The target is limonene-1,2-epoxide hydrolase from Methylocystis bryophila: MLDKYSAYVGAEPYFTLVRQALGELVDGEHFFDVVAGDISYEVRYDLGWPLVVRGRAELMNQFQGYVGSIRLRSADGLIVNKADNGRVVVIEYDVHGTILATGASYENRFCSIIELENRKIARWRDYMDSHAAWTALTAKKN

The starting design was a 75-residue minibinder: PFFPSGVLALLSDDPIVETGDPEKDMLRRAVREAKDVTEAKAAASGDDSEAARLENFLLALRIIREKQRAYREAQ

This is the structural model for those sequences.
């Protein structure tokens, strides 16, 4: 059972950071265990990517593509703000990773708005530094 | 920490492999076009300053968003 998410280890620092941020507000040990089956996961800044990922299964599929391209070395800088009696959680955090195809550094910062229902993540809205993403993804091979 | 499939096209100079999803395939082509256009502009100008890189990033965004808008309007 602990190995069912081993394919996603390249994003483990992020999963651990989110699990830390949500603490006792959710039920489940791993990020994918605390995501609702019918989650709406929205990327609010668009560089040609989907605006909304619908469902845990599709979110896991998108993360499979992610870890095939990038390995996170760490995630840090966590700031947590809770609203509406813990129904809404806003987190800020940084990620530090490596683009696998080129070896280039990926450094980014996020603000995420998380809505909880039934002790699971029901809605996630993500904002990031798209210039940082473009910079990392367009860097030349080493 | 998320990179949607359309952005992943920037990691390869190989021909874009179509997924069969028309909208995803349009986005992948739009990102590659934005990459190609901005790289050609940078090469022509010879300007590698941070300001020039930011201007090229804004151009890339305009290209991608215009392609998305055109696609949605054609639906």
């Amino acid at each position: 059972m602990l190995d069912k998410y081993s394919a996603y280890v390249g994003a483990e620092p992020y999963f651990t950071l989110v699990r830390q941020a949500l603490g006792e507000l959710v039920d489940g040990e791993h990020f994918f265990d605390v995501v609702a089956g019918d989650i709406s996961y929205e990327v609010r800044y668009d560089l040609g990517w989907p605006l909304v990922v619908r469902g845990r299964a599709e979110l896991m599929n998108q993360f499979q593509g992610y870890v095939g391209s990038i390995r996170l070395r760490s995630a840090d800088g966590l700031i947590v703000n809770k609203a509406d009696n813990g129904r809404v959680v806003v987190i800020e955090y940084d990620v530090h990773g490596t683009i696998l195809a080129t070896g280039a550094s990926y450094e980014n910062r996020f603000c995420s708005i998380i809505e909880l229902e039934n002790r699971k993540i029901a809605r996630w809205r993500d904002y990031m530094d798209s210039h940082a993403a473009w910079t990392a993804l367009t860097a030349k091979k080493n | 920490p998320f990179f949607p499939s359309g952005v992943l096209a920037l990691l390869s100079d190989d021909p874009i492999v179509e997924t069969g999803d028309p909208e995803k395939d349009m986005l992948r082509r739009a990102v590659r076009e934005a990459k190609d256009v901005t790289e050609a502009k940078a090469a022509a100008s010879g300007d590698d300053s941070e300001a020039a890189r930011l201007e090229n990033f804004l151009l890339a965004l305009r290209i991608i968003r215009e392609k998305q808008r055109a696609y949605r309007e054609a639906q």

The site centered on an aromatic pocket lined by target Y14, Y41, F63 and Y66. Around it lay a target loop carrying L47 and W49, and a target helix presenting W134 and L137. The binder reached toward the pocket with its N-terminal loop, P1, F2 and F3, while its first and third helices covered the hydrophobic surface nearby. All structures and outcomes here are computed predictions, not laboratory measurements.

## Variant 1: F3I

The replacement F3I, in the binder's N-terminal loop, ranked higher than the starting design and was kept. Isoleucine preserved the packing against target Y66, Y106 and L137, though it let go of I70 and A133. Elsewhere, binder P1 reached target L72, and binder R65 formed a salt bridge with target D46. A smaller hydrophobic side chain may have let the loop settle more comfortably.

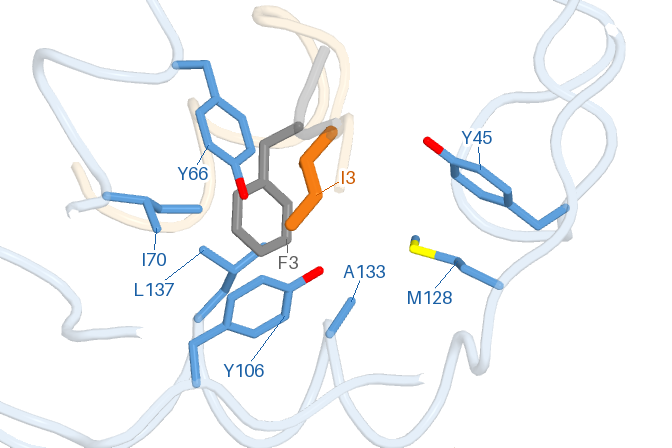
F3I near target Y66, Y106 and L137, with the old side chain in gray, the new one in orange and target residues in blue. Dashes in these pictures mark polar contacts in a single prediction; the text follows the consensus of the predictions, so the two can differ.

## Variant 2: K35V

With K35V in helix 2, predicted affinity was lower than for the best design so far. Lysine had only grazed target W134, whereas valine packed against it. That extra hydrophobic contact does not explain the decline, and K35 stayed.

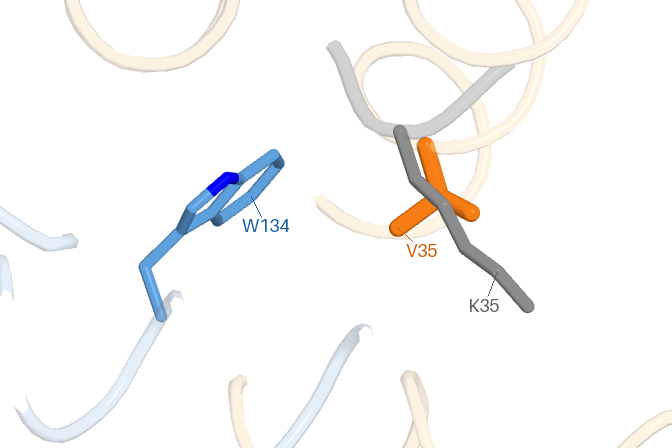
K35V beside target W134.

## Variant 3: F2M, I3E and L54F

Combining F2M and I3E in the loop with L54F in helix 3 made the modelled interface deteriorate. The binder shifted, and M2 lacked phenylalanine's contacts with target V43 and V53. E3 left target Y66, Y106 and L137 for W49, plausibly because a charge is costly to bury in a hydrophobic patch. New packing of F54 on target H131 and W134 did not rescue the set.

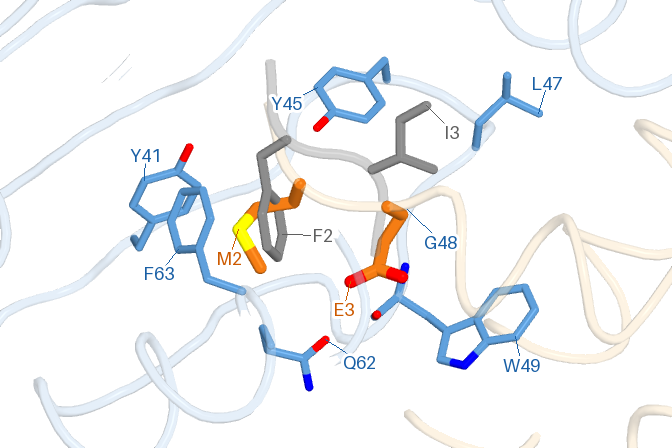
F2M and I3E with target Y41, W49, Q62 and F63.

## Variant 4: P4E, L27K and A34E

P4E in the loop, with L27K and A34E in helix 2, ranked far lower, and the binder could not be placed reliably. P4 had rested on target V43, Y45 and L51, and L27 on target G48, while A34 had brushed target W134. Charging these nonpolar positions or losing proline's rigidity could have been responsible.

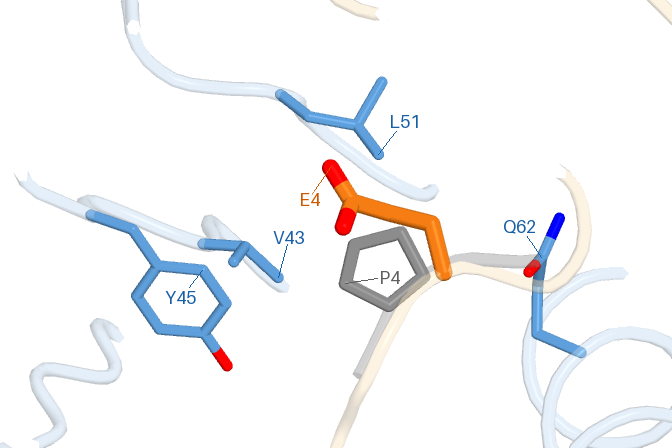
P4E with target V43, Y45, L51 and Q62.

## Variant 5: K24I

K24I, in helix 2, came out behind in the prediction. Lysine had made marginal contact with target L51, and isoleucine found no lasting partner. The binder's loop gained some contacts but lost those of F2, I3 and P4 with target V53, Y66 and V43, respectively. Why so peripheral a replacement had this effect is unclear.

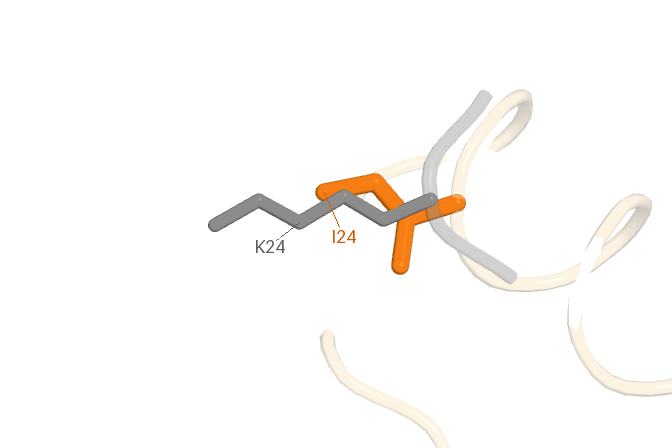
K24I, with the old binder laid onto the new pose and no target residue close enough to draw.

## Variant 6: F2L, I3L and F57Y

The loop replacements F2L and I3L, plus F57Y in helix 3, left the ranking about level and were not adopted. L2 still packed on target Y41, Q62 and F63, and L3 moved to target M128. Y57 added a hydrogen bond to the backbone of target H131, while P1 lost its bond to target Y66. Gains and losses may have cancelled among these fairly conservative changes.

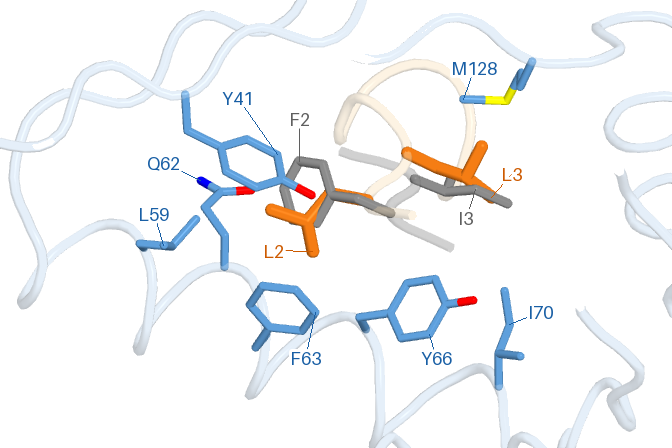
F2L and I3L among target Y41, Q62, F63, Y66 and M128.

## Variant 7: P1F and Q68E

Pairing P1F at the N-terminus with Q68E in helix 3 was predicted to diminish binding sharply. P1 had packed on target Y14, Y66 and L72, and Q68 had hydrogen-bonded to the backbone of target W49. No dependable binding arrangement emerged, so the new contacts could not be read, and neither replacement can be blamed alone.

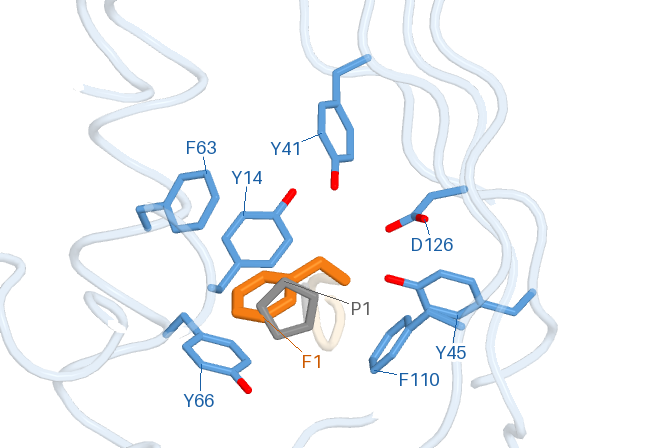
P1F with target Y14, F63, Y66 and F110.

## Variant 8: P1F, S5E and G6V

When P1F came instead with S5E and G6V in helix 1, the modelled interface improved greatly. All three joined F3I in the best design so far.

The binder repositioned, and F1 kept proline's packing partners while adding target F63 and F110. Its backbone hydrogen-bonded to target Y41, Y45 and D126, so the residue appeared to suit both the aromatic and polar parts of the pocket. V6 packed on target W49, where glycine had offered no side chain. E5 made no stable contact, giving up serine's backbone bond to target Q62. The credit cannot be divided, and the contrast with variant 7 shows how much the accompanying replacements mattered.

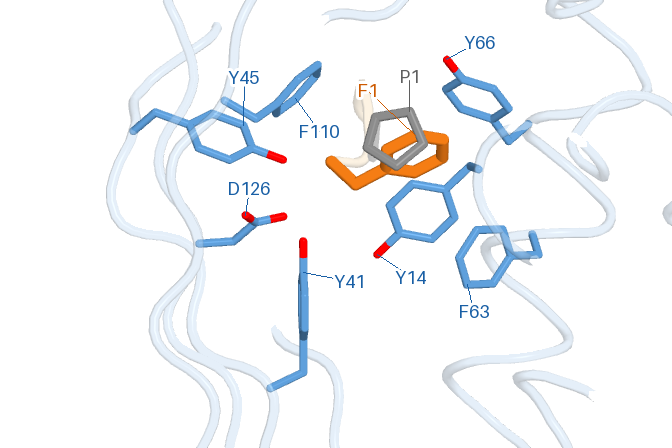
P1F among target Y14, Y41, Y45, F63, F110 and D126.

## Variant 9: F2W and F57Y

F2W in the loop and F57Y in helix 3 together ranked lower than the new best design so far. W2 exchanged target L51 and L59 for V43 and V53, and Y57 moved from target L137 and T138 toward S130 and H131. As the binder shifted, F1 lost target F110, and I3 and P4 lost target L47. Accommodating the larger side chains may have unseated the loop.

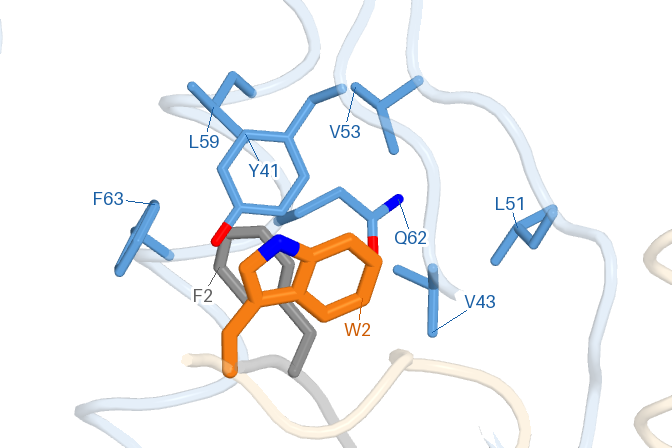
F2W near target Y41, V43, V53, Q62 and F63.

## Variant 10: V7A

After the single replacement V7A in helix 1, predicted affinity was far lower. Valine had packed against target L137, which alanine could scarcely reach. Binder D48 also stopped packing on target K140. Position 7 seems to need enough bulk to bridge the gap to the target helix.

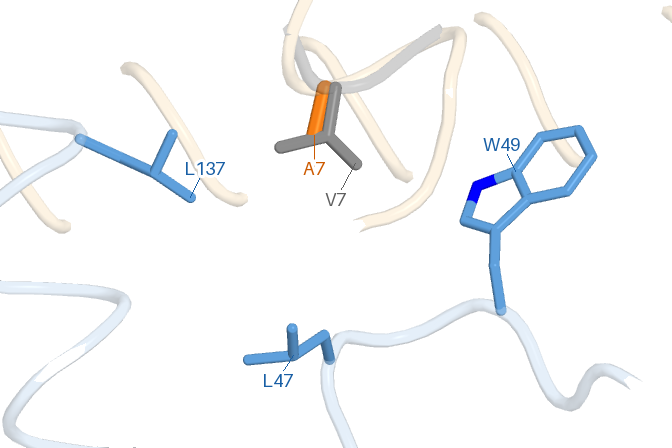
V7A with target L47, W49 and L137.

## Variant 11: R53T, L61S and I64F

Three replacements in helix 3, R53T, L61S and I64F, came out far behind in the prediction. Arginine had packed on target K140 and hydrogen-bonded to the backbone of target T138, whereas the shorter threonine lay against target W134. S61 and F64 both touched target W49, but binder P4 lost that contact as the pose changed. Arginine's reach may have been useful despite the nearby positive charge, though it was not tested alone.

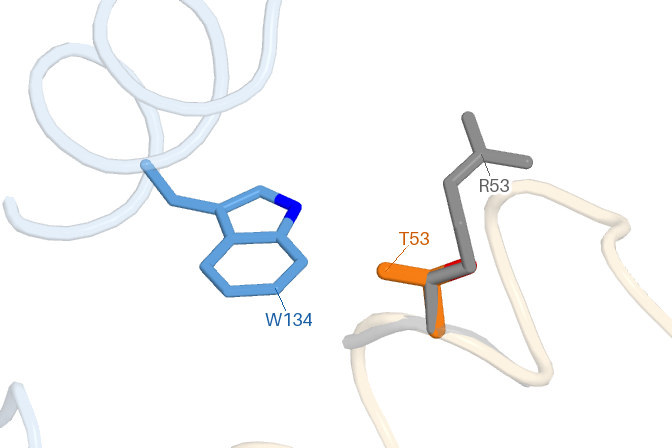
R53T beside target W134, with the old binder laid onto the new pose.

## Variant 12: F2L, I64L and R65F

F2L in the loop, joined by I64L and R65F in helix 3, was predicted to diminish binding. In a shifted pose, L2 stayed in the pocket but lacked the backbone bond to target Y45. Position 64 came off target W49, and F65 lost the hydrogen bond arginine had made to the backbone of target G48. The hold on that target loop apparently loosened in several places.

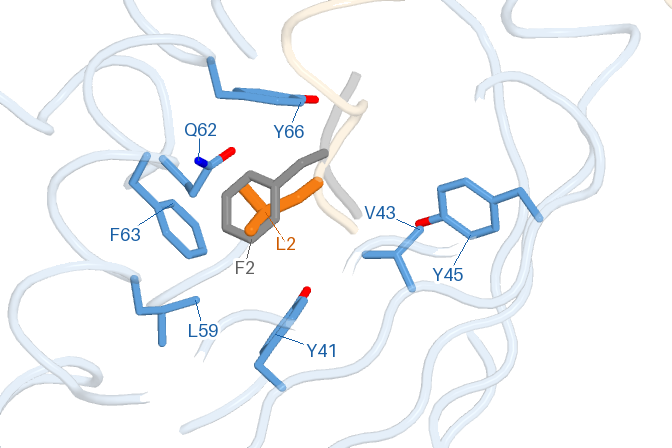
F2L with target Y41, Y45, Q62, F63 and Y66.

## Variant 13: F1V and L54M

With F1V at the tip and L54M in helix 3, the modelled interface deteriorated badly. Valine still touched target Y14 and F63 but no longer reached Y66, L72 or F110. M54 kept target W134 and lost T138. An underfilled aromatic pocket is a plausible cause, although both positions changed at once.

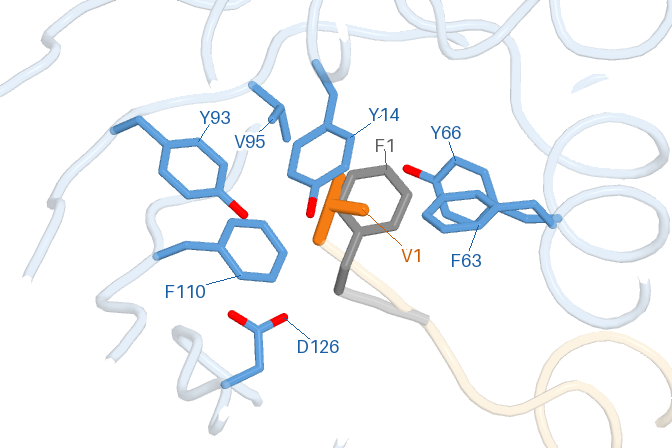
F1V among target Y14, F63, Y66 and F110.

## Variant 14: I3F, D48S and R53S

I3F, combined with D48S in a later loop and R53S in helix 3, ranked far lower. The restored phenylalanine lay on target Q62, away from the L47, Y106 and L137 patch, and the binder moved. S48 lost the salt bridge to target K140, while S53 hydrogen-bonded to target H131 in place of T138. Disruption of either region could account for the result.

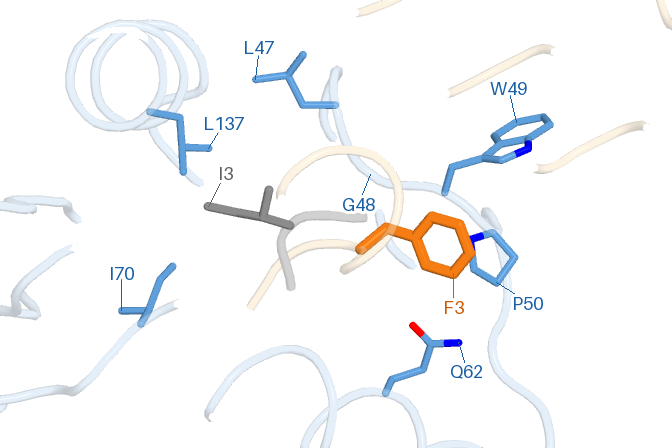
I3F with target L47, Q62, I70 and L137.

## Variant 15: V7H and L54M

V7H in helix 1 and L54M in helix 3 were predicted to boost binding, and both were carried forward. Histidine kept target L137, added packing on L47 and W134, and hydrogen-bonded to the L47 backbone. Its flat, polar ring seems well suited to a hydrophobic gap bordered by exposed backbone. Binder L8 also gained target I70. M54 touched target W134 and T138 just as leucine had, so the contacts point toward H7 without isolating its effect.

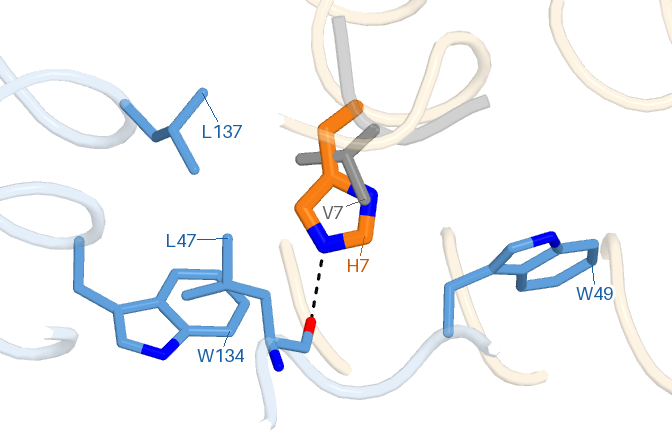
V7H near target L47, W49, W134 and L137.

## Variant 16: F1W, F2H and S12M

For the loop replacements F1W, F2H and S12M, predicted affinity was much lower than for the updated best design so far. W1 picked up target Y41 and Q62 but missed L72 and F110, suggesting that the larger ring fitted differently. The more polar H2 gave up target L59, Q62 and F63. Position 12 had little contact before and nothing consistent afterward.

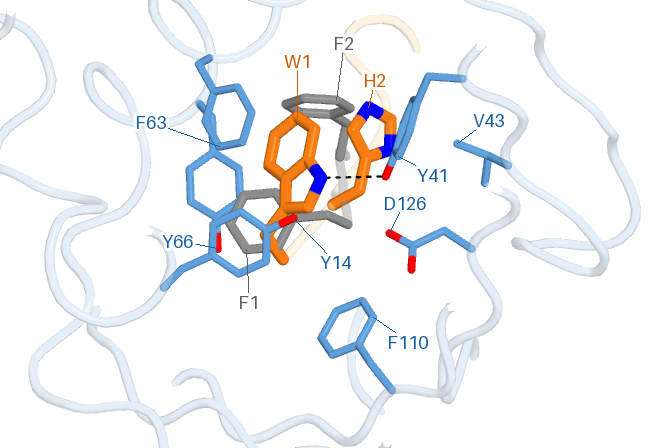
F1W and F2H among target Y14, Y41, V43, F63 and F110.

## Variant 17: F2L and D13N

F2L and D13N, both in loops, came out far behind in the prediction. Neutral asparagine lost aspartate's salt bridge with target K141. L2 remained against target Y41, Q62 and F63, but the binder shifted, and F1 lost its packing on target F110 and its bond to Y45. The missing charge pair and the displaced tip may both have contributed.

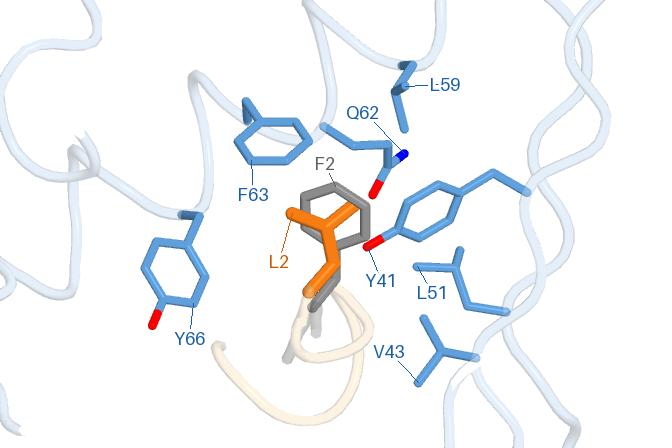
F2L near target Y41, L51, Q62, F63 and Y66.

## The final design

Variant 15 was the best overall and ranked far higher than the start. It carried P1F, F3I, S5E, G6V, V7H and L54M, and its interface was predicted with confidence.

Its sequence was: FFIPEVHLALLSDDPIVETGDPEKDMLRRAVREAKDVTEAKAAASGDDSEAARMENFLLALRIIREKQRAYREAQ

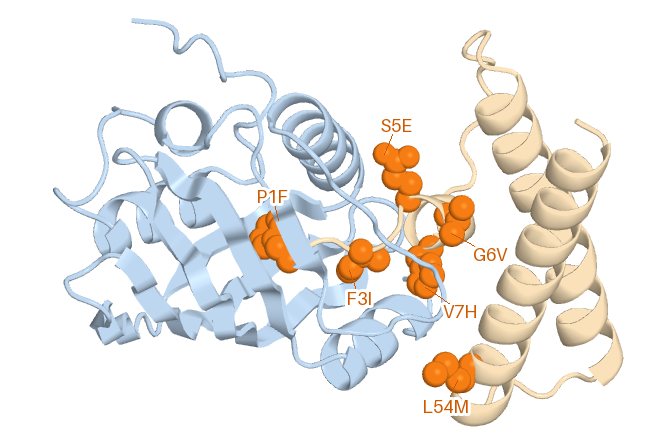
The final complex, with the target in pale blue, the binder in pale orange and side chains that differ from the start as orange spheres.

## What this target wants

The predictions favor a hydrophobic N-terminal loop seated in the aromatic pocket. Phenylalanine suited binder position 1, reaching target F110 while its backbone bonded to target Y41, Y45 and D126. No variant that replaced F2 ranked higher, although one containing leucine held level. Isoleucine was preferred over phenylalanine at position 3.

Around the pocket, the favored design surrounded target L47 and W49 with binder P4, V6, H7, I64 and R65, and covered target W134 with the hydrophobic M54, F57 and L58. Position 7 appeared to need more bulk than alanine, with histidine offering both packing and a hydrogen bond. At the edge, binder D13 and D48 paired with target K141 and K140, and binder R53 reached the backbone of target T138.

Mostly on the evidence of combined replacements, the predictions argue against valine at position 1, tryptophan at 1 or 2, acidic residues at 3 or 4, and removal of the edge salt bridges. They favor adding contacts only where the N-terminal loop can keep its place in the pocket.